# Side-chain substitutions in a minibinder for a baseplate wedge subunit

Target, a baseplate wedge subunit from Caudoviricetes: MIFTSFLPIEYAGHPTADIFHNFKMYVDQASKDLILRDYMIEGSDRPELVSWKLYNDSQYYWVLLMLNAIYDPYHGWIKSQEAVHQSSEYRYKETGGVYHTAYHINDRGKRYYNLYEDDRFPGHWYDKSDHAKEFLQYKGTLVPVSIIEDELNKNEQKRIIKIIAPGDINSFISSLRRIIGSIK

Starting minibinder: GGKDLFALFEALMRMQMIHFYGDYEDDDEFDDALDNYYDDAMDYFDEEGISDEAKEKLKEFKDLLKDYR

Predicted structure:
């Protein structure tokens, strides 16, 4: 009766058993004595292709997902630039589209939100609600970052994942099967 | 036991991949792809002696994915 001990969770807007989170706990236990490696995903390689490149076997894609706590690979795994653009256009179609400014950044990468520049005095930035320009929020150069640029940057943050070293995969799988085999 | 958990987990992960990464012309094509995999997974579950509890959870997830898509 091991599945009756799993608490329901919402999956894609629907209640379901939290099998994935519970399985991740066993994955973490099986990997705790291993030194995980960083891996840079090439292009928009799907999890199965990354598994094939690492382990000569596509079946270990779920190891990659679980090690990185990716329970929804559509949102958690790196996409192509085209897929990011399409999903972003769908999500922002009701709010003016993907080319609107998401925020501005300064030369140190600090983000500033909801600002506009005074046309008469370049480099003077006010909150968009400050129509009278009473409260200067920033003085200097800020560079706009569009919604699509921000979405593409967030997608690139998914490029580096944790992996089991190729030489350790068989030992990891054996340990995981032993741990799972001990569950009553 | 543990064999049931592992077999169910692998099947659920594969169904999730079918759901999110498939390229389907319509809902019938998705339903067919999911049903075909489900049948193959149930055959495997029968061969390996996987419990009825695990089989029921797999069917529940298949039905959930059809409703979501």
């Amino acid at each position: 009766m091991i599945f009756t001990s799993f608490l329901p969770i919402e999956y894609a807007g629907h209640p379901t058993a939290d099998i994935f989170h519970n399985f991740k706990m066993y994955v973490d236990q099986a990997s705790k004595d291993l030194i995980l490696r960083d891996y840079m995903i090439e292009g928009s390689d799907r999890p199965e292709l990354v598994s094939w490149k690492l382990y000569n076997d596509s079946q270990y894609y779920w190891v990659l997902l679980m090690l990185n706590a990716i329970y929804d690979p559509y949102h958690g795994w790196i996409k192509s630039q085209e897929a990011v653009h399409q999903s972003s256009e769908y999500r922002y179609k009701e709010t003016g589209g993907v080319y609107h400014t998401a925020y501005h950044i300064n030369d140190r990468g600090k983000r500033y939100y909801n600002l506009y520049e005074d046309d008469r005095f370049p480099g003077h930035w006010y909150d968009k609600s400050d129509h009278a320009k009473e409260f200067l929020q920033y003085k200097g150069t800020l560079v706009p970052v569009s919604i699509i640029e921000d979405e593409l940057n967030k997608n690139e943050q998914k490029r580096i994942i944790k992996i089991i070293a190729p030489g350790d995969i068989n030992s990891f799988i054996s340990s995981l099967r032993r741990i799972i085999g001990s569950i009553k | 036991g543990g064999k049931d958990l592992f077999a169910l987990f692998e099947a659920l992960m594969r169904m999730q991949m079918i759901h999110f990464y498939g390229d389907y012309e319509d809902d019938d094509e998705f339903d067919d792809a999911l049903d075909n995999y489900y049948d193959d997974a149930m055959d495997y579950f029968d061969e390996e002696g996987i419990s009825d509890e695990a089989k029921e959870k797999l069917k529940e997830f298949k039905d959930l994915l059809k409703d979501y898509r």

All structures and outcomes here are computed predictions, and none has been confirmed by experiment.

## F20→Y

Q: Binder F20 rests against target Y74. What does adding a hydroxyl with F20→Y do?

A: The mutant is superior by the score and becomes the running best. The tyrosine keeps target Y74 and also reaches P73 and K79, so this loop probably suits a ring with a polar tip.

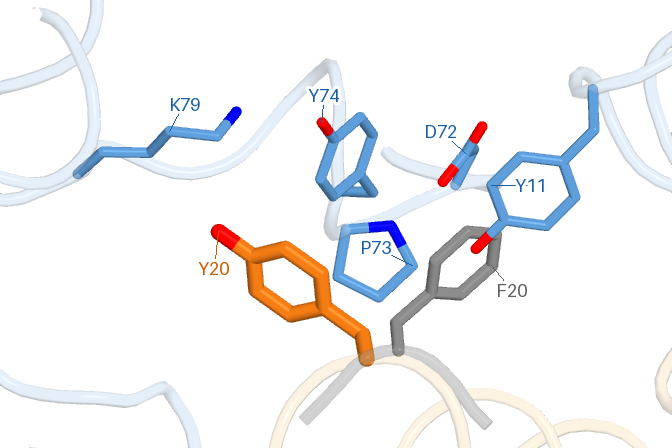
F20→Y near target P73, Y74 and K79, with the old side chain gray, the new one orange and target residues blue. Only one of the repeated predictions is pictured each time, with dashes for its possible hydrogen bonds; a bond that most other predictions lack is treated as absent in the text.

## M13→E

Q: Binder M13 nestles among target F20, Y61, W62, L65 and M66. How does M13→E fare?

A: It is inferior by the score, so methionine stays. Of those partners, glutamate retains only Y61 and W62, and the binder shifts. A charge is probably costly in such oily surroundings.

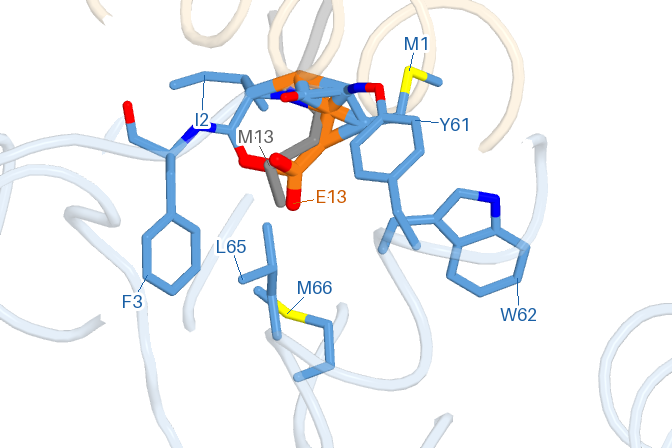
M13→E with target Y61, W62, L65 and M66.

## R14→I

Q: Binder R14 forms a salt bridge with target E48 and leans on Y61. What follows from R14→I?

A: The score marks it as inferior, and arginine remains. Isoleucine loses the salt bridge and only grazes target Y61. A long, positive side chain seems better suited to this spot.

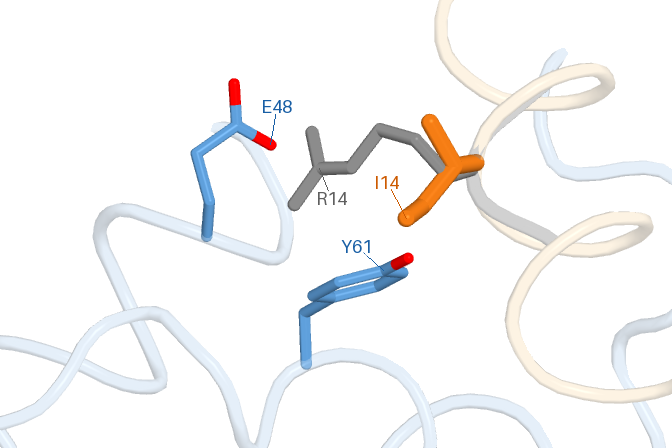
R14→I with target E48 and Y61.

## F9→I + Y21→V

Q: Binder F9 contacts target F20, F23, W62 and M66, while binder Y21 meets target R46 and P47. What happens with F9→I + Y21→V?

A: This mutant is far inferior by the score and is dropped. No reliable binding arrangement is predicted. Both rings give way to smaller, branched side chains, and either loss could be responsible.

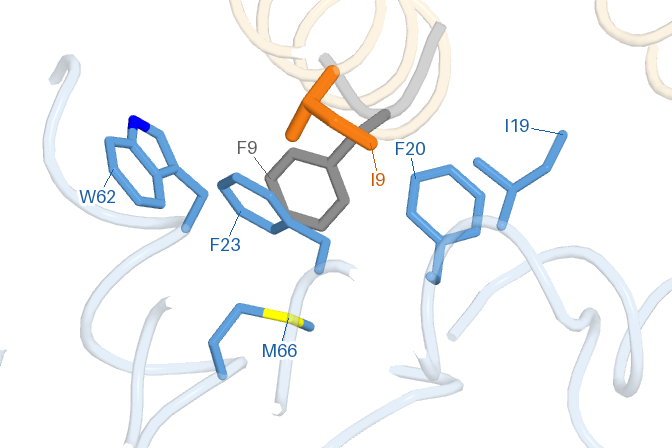
F9→I with target F20, F23, W62 and M66.

## M17→E

Q: Binder M17 lies against target P47 and Y61. What is the effect of M17→E?

A: By the score it is far inferior, so M17 stays. The binder cannot be placed with confidence. Glutamate likely spoils a nonpolar contact and may be repelled by nearby target E48.

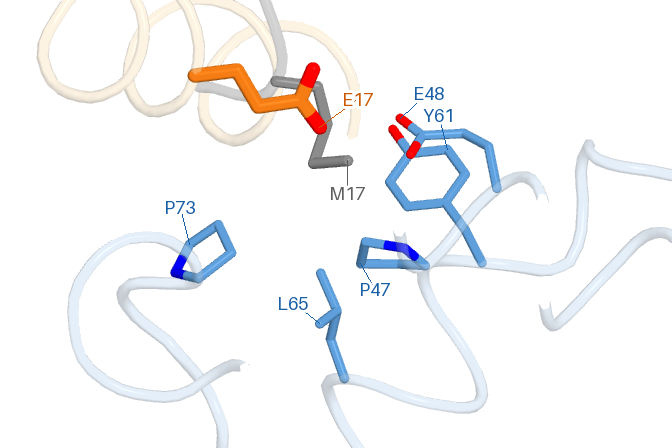
M17→E with target P47, E48 and Y61.

## M13→E + F61→G

Q: Binder M13 occupies the hydrophobic patch around target W62, and binder F61 only brushes target L7. What about M13→E + F61→G?

A: The pair is far inferior by the score, yields no dependable complex and is discarded. Since M13→E alone costs less, glycine probably adds harm, perhaps by weakening the binder's third helix.

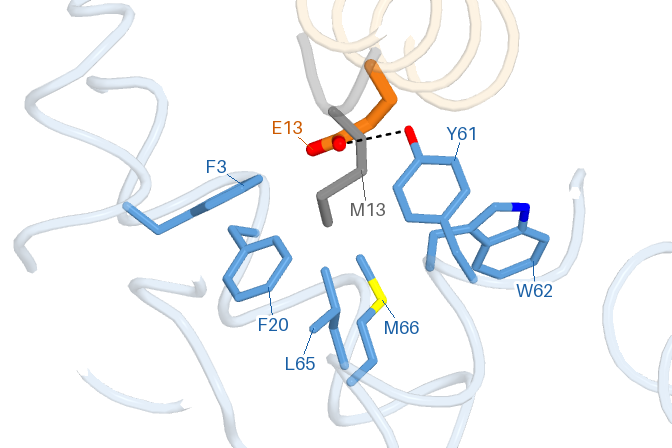
M13→E with target F20, Y61, W62, L65 and M66.

## Y68→N

Q: Binder Y68, in the third helix, touches target I9 and Y11. Where does Y68→N leave the design?

A: It comes out superior by the score and is the new running best. Asparagine hardly reaches target Y11. Binder L12 gains target T16, while binder D4 and L8 lose target F3 and binder M13 loses target W62. These contacts do not explain the gain.

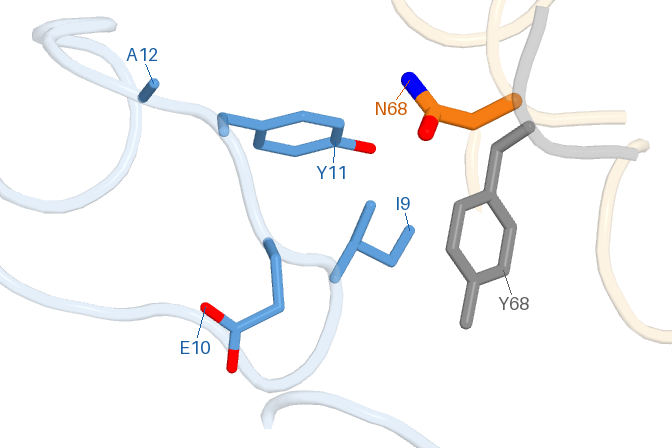
Y68→N with target I9 and Y11.

## M13→Y

Q: In the running best, binder M13 contacts target F20 and Y61. How does the bulkier M13→Y compare?

A: The score rates it far inferior, and methionine is retained. Tyrosine adds target W62, L65 and M66 and hydrogen-bonds to the backbone of I70. Yet the binder shifts, and its Y20 loses target D72. The site probably wants a flexible, nonpolar chain, and more contacts need not mean a better fit.

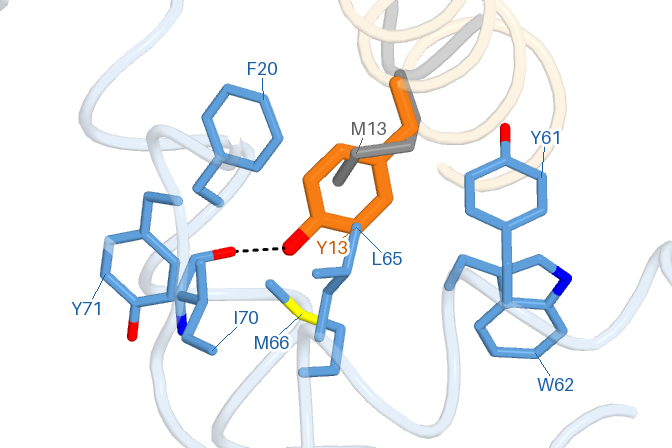
M13→Y with target F20, Y61, W62, L65, M66 and I70.

## E10→L

Q: Binder E10 has no consistent partner on the target. What does E10→L change?

A: The result is superior by the score and takes over as the running best. Leucine settles against target W62, and binder M13 regains target W62 and M66. Replacing a charge with a hydrocarbon plausibly extends the hydrophobic interface.

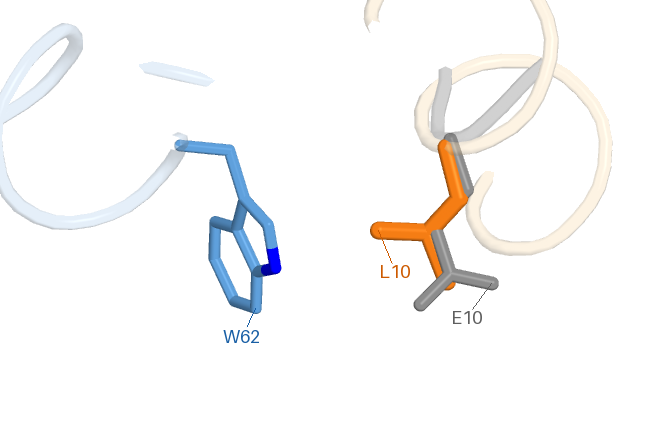
E10→L with target W62.

## Y21→S

Q: Binder Y21 lies against target R46, P47 and P73, with a backbone hydrogen bond to R46. What comes of Y21→S?

A: Serine is inferior by the score, so tyrosine stays. The new side chain just skims target R46 and E48, although binder M17 picks up target P73. A hydroxyl apparently cannot replace the ring's broad surface.

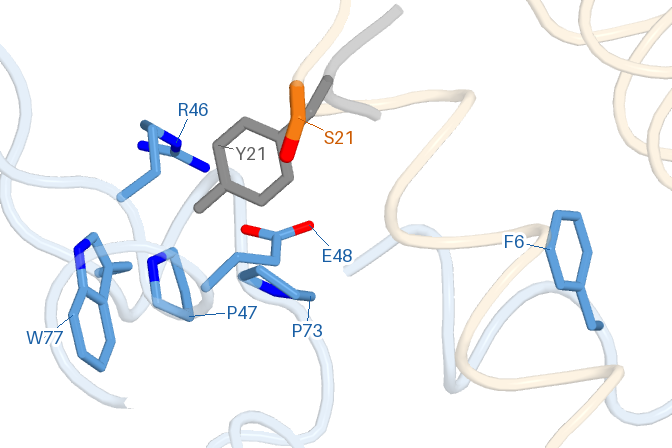
Y21→S with target R46, P47, E48 and P73.

## Q16→P

Q: Binder Q16 hydrogen-bonds to the backbone of target Y71 and touches P73. How does Q16→P turn out?

A: Far inferior by the score, it is set aside. Proline holds no lasting target contact, and contacts rearrange along the binder's first helix. Proline cannot donate a hydrogen bond and tends to kink helices, and both effects may contribute.

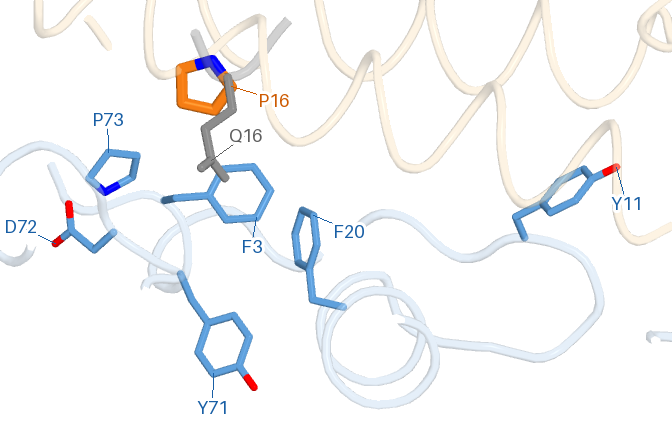
Q16→P with target Y71 and P73.

## Y21→I

Q: The ring of binder Y21 spans target R46, P47 and P73. How does the nonpolar Y21→I perform?

A: The score finds it inferior, leaving the running best unchanged. Isoleucine keeps only target R46, and farther off, binder L5 loses target Y26. Hydrophobicity alone seems insufficient without the ring's reach and flat shape.

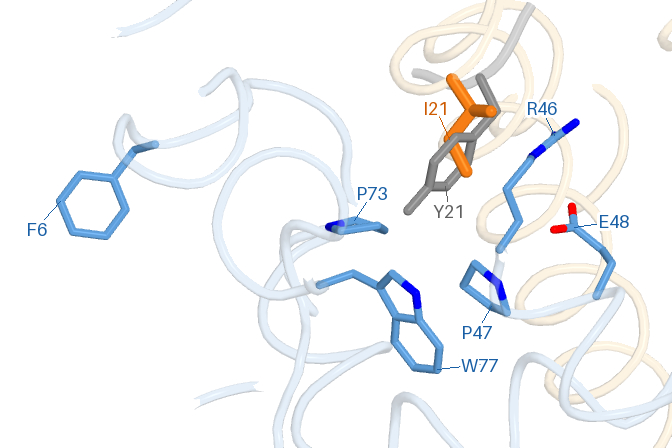
Y21→I with target R46, P47 and P73.

## F9→L

Q: Binder F9 sits among target F20, F23, W62 and M66. What does F9→L do?

A: Leucine is far inferior by the score, and F9 is kept. No trustworthy complex emerges, just as with the mutant containing F9→I. This aromatic cluster likely needs a full ring to fill it.

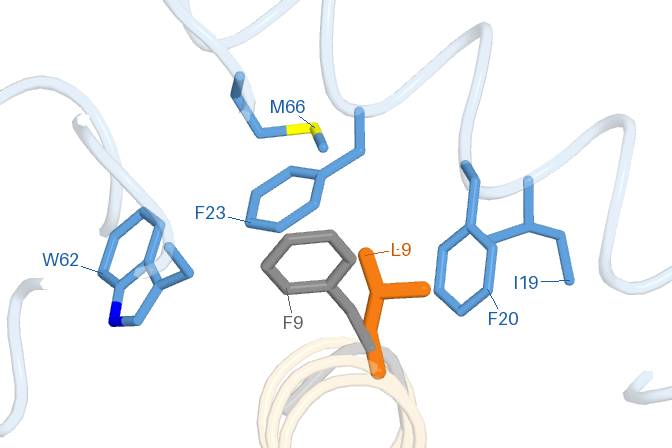
F9→L with target F20, F23, W62 and M66.

## Y21→K

Q: Binder Y21 contacts target R46 and prolines P47 and P73. What results from the long, charged Y21→K?

A: This substitution is inferior by the score and is not adopted. Lysine finds no stable partner, possibly because target R46 repels it. Taken with serine and isoleucine, it suggests that the ring matters here.

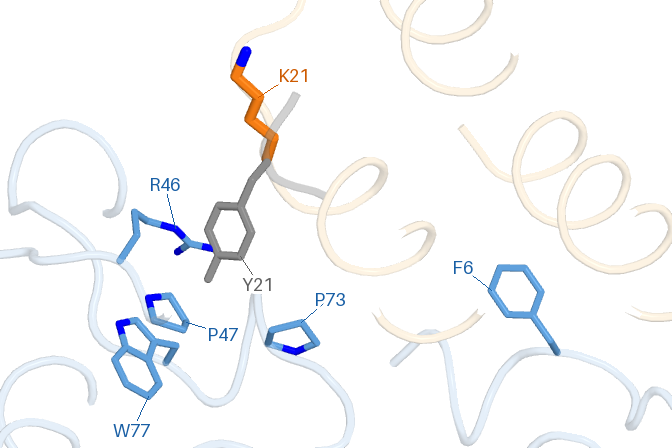
Y21→K with target R46, P47 and P73.

## F6→W + R14→K

Q: Binder F6 touches target F23, W62, R177 and I180. Binder R14 pairs with target E48 and lies against Y61, with a backbone hydrogen bond there. How does F6→W + R14→K fare?

A: Together they are superior by the score and form the new running best. Tryptophan trades target W62 for L176. Lysine keeps the backbone bond but lacks the salt bridge, which therefore looks dispensable. Binder G2 also gains a backbone-to-backbone hydrogen bond with target I183. The larger ring may fit better, but neither substitution can be credited alone.

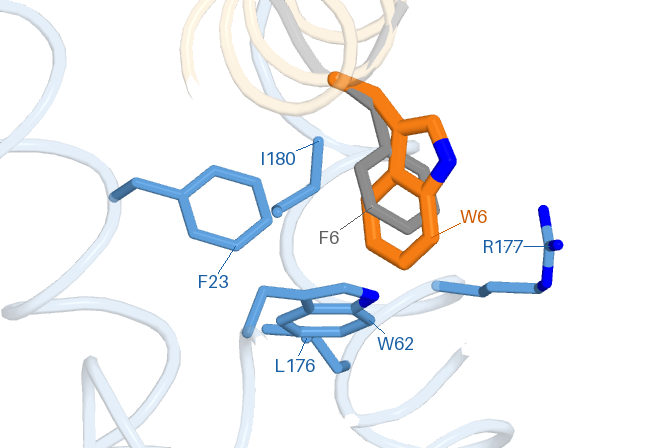
F6→W with target F23, W62, L176, R177 and I180.

## G1→W

Q: Binder G1 makes only glancing contact with target I183 and K184. What is the effect of G1→W?

A: It proves far inferior by the score, so glycine remains. Tryptophan presses against both residues, but the binder shifts and its G2 loses the hydrogen bond to target I183. The bulk probably displaces this end of the helix.

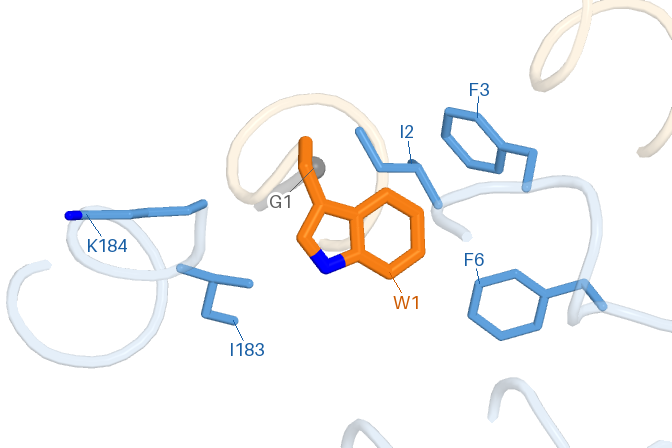
G1→W with target I183 and K184.

## What this target wants from a binder

The best design carries F6→W + E10→L + R14→K + F20→Y + Y68→N. It is far superior to the start by the score, and its interface is predicted with confidence.

Its sequence is: GGKDLWALFLALMKMQMIHYYGDYEDDDEFDDALDNYYDDAMDYFDEEGISDEAKEKLKEFKDLLKDNR

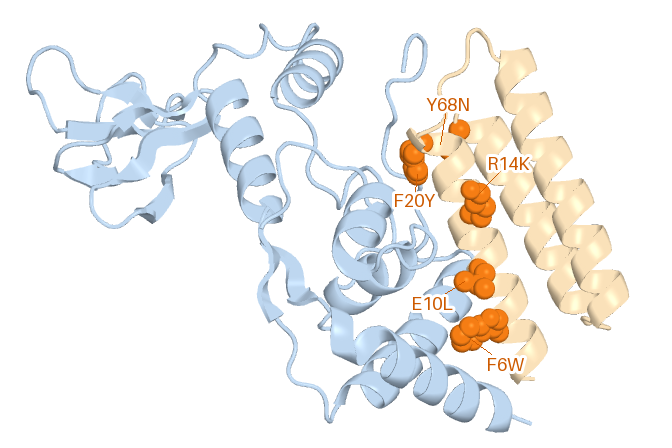
The final complex, with the target pale blue, the binder pale orange and side chains that differ from the start as orange spheres.

The predictions favor a binder whose first helix lays a hydrophobic face against target F20, F23, Y61, W62 and M66. On that face, they prefer phenylalanine at position 9, leucine at 10 and flexible methionines at 13 and 17. Tryptophan at 6 and lysine at 14 are supported only as a pair.

Toward the target's loops, they favor binder Q16 for its hydrogen bonds to target Y11 and Y71, and tyrosines at binder positions 20 and 21 for the surface around target P47, P73 and Y74. Asparagine is preferred to tyrosine at binder position 68, for unclear reasons.

The predictions argue against glutamate at binder positions 13 and 17, proline at 16, isoleucine at 14 and removal of the rings at 9 and 21. They also disfavor a bulky ring at 1 or 13, where added contacts come with a displaced binder.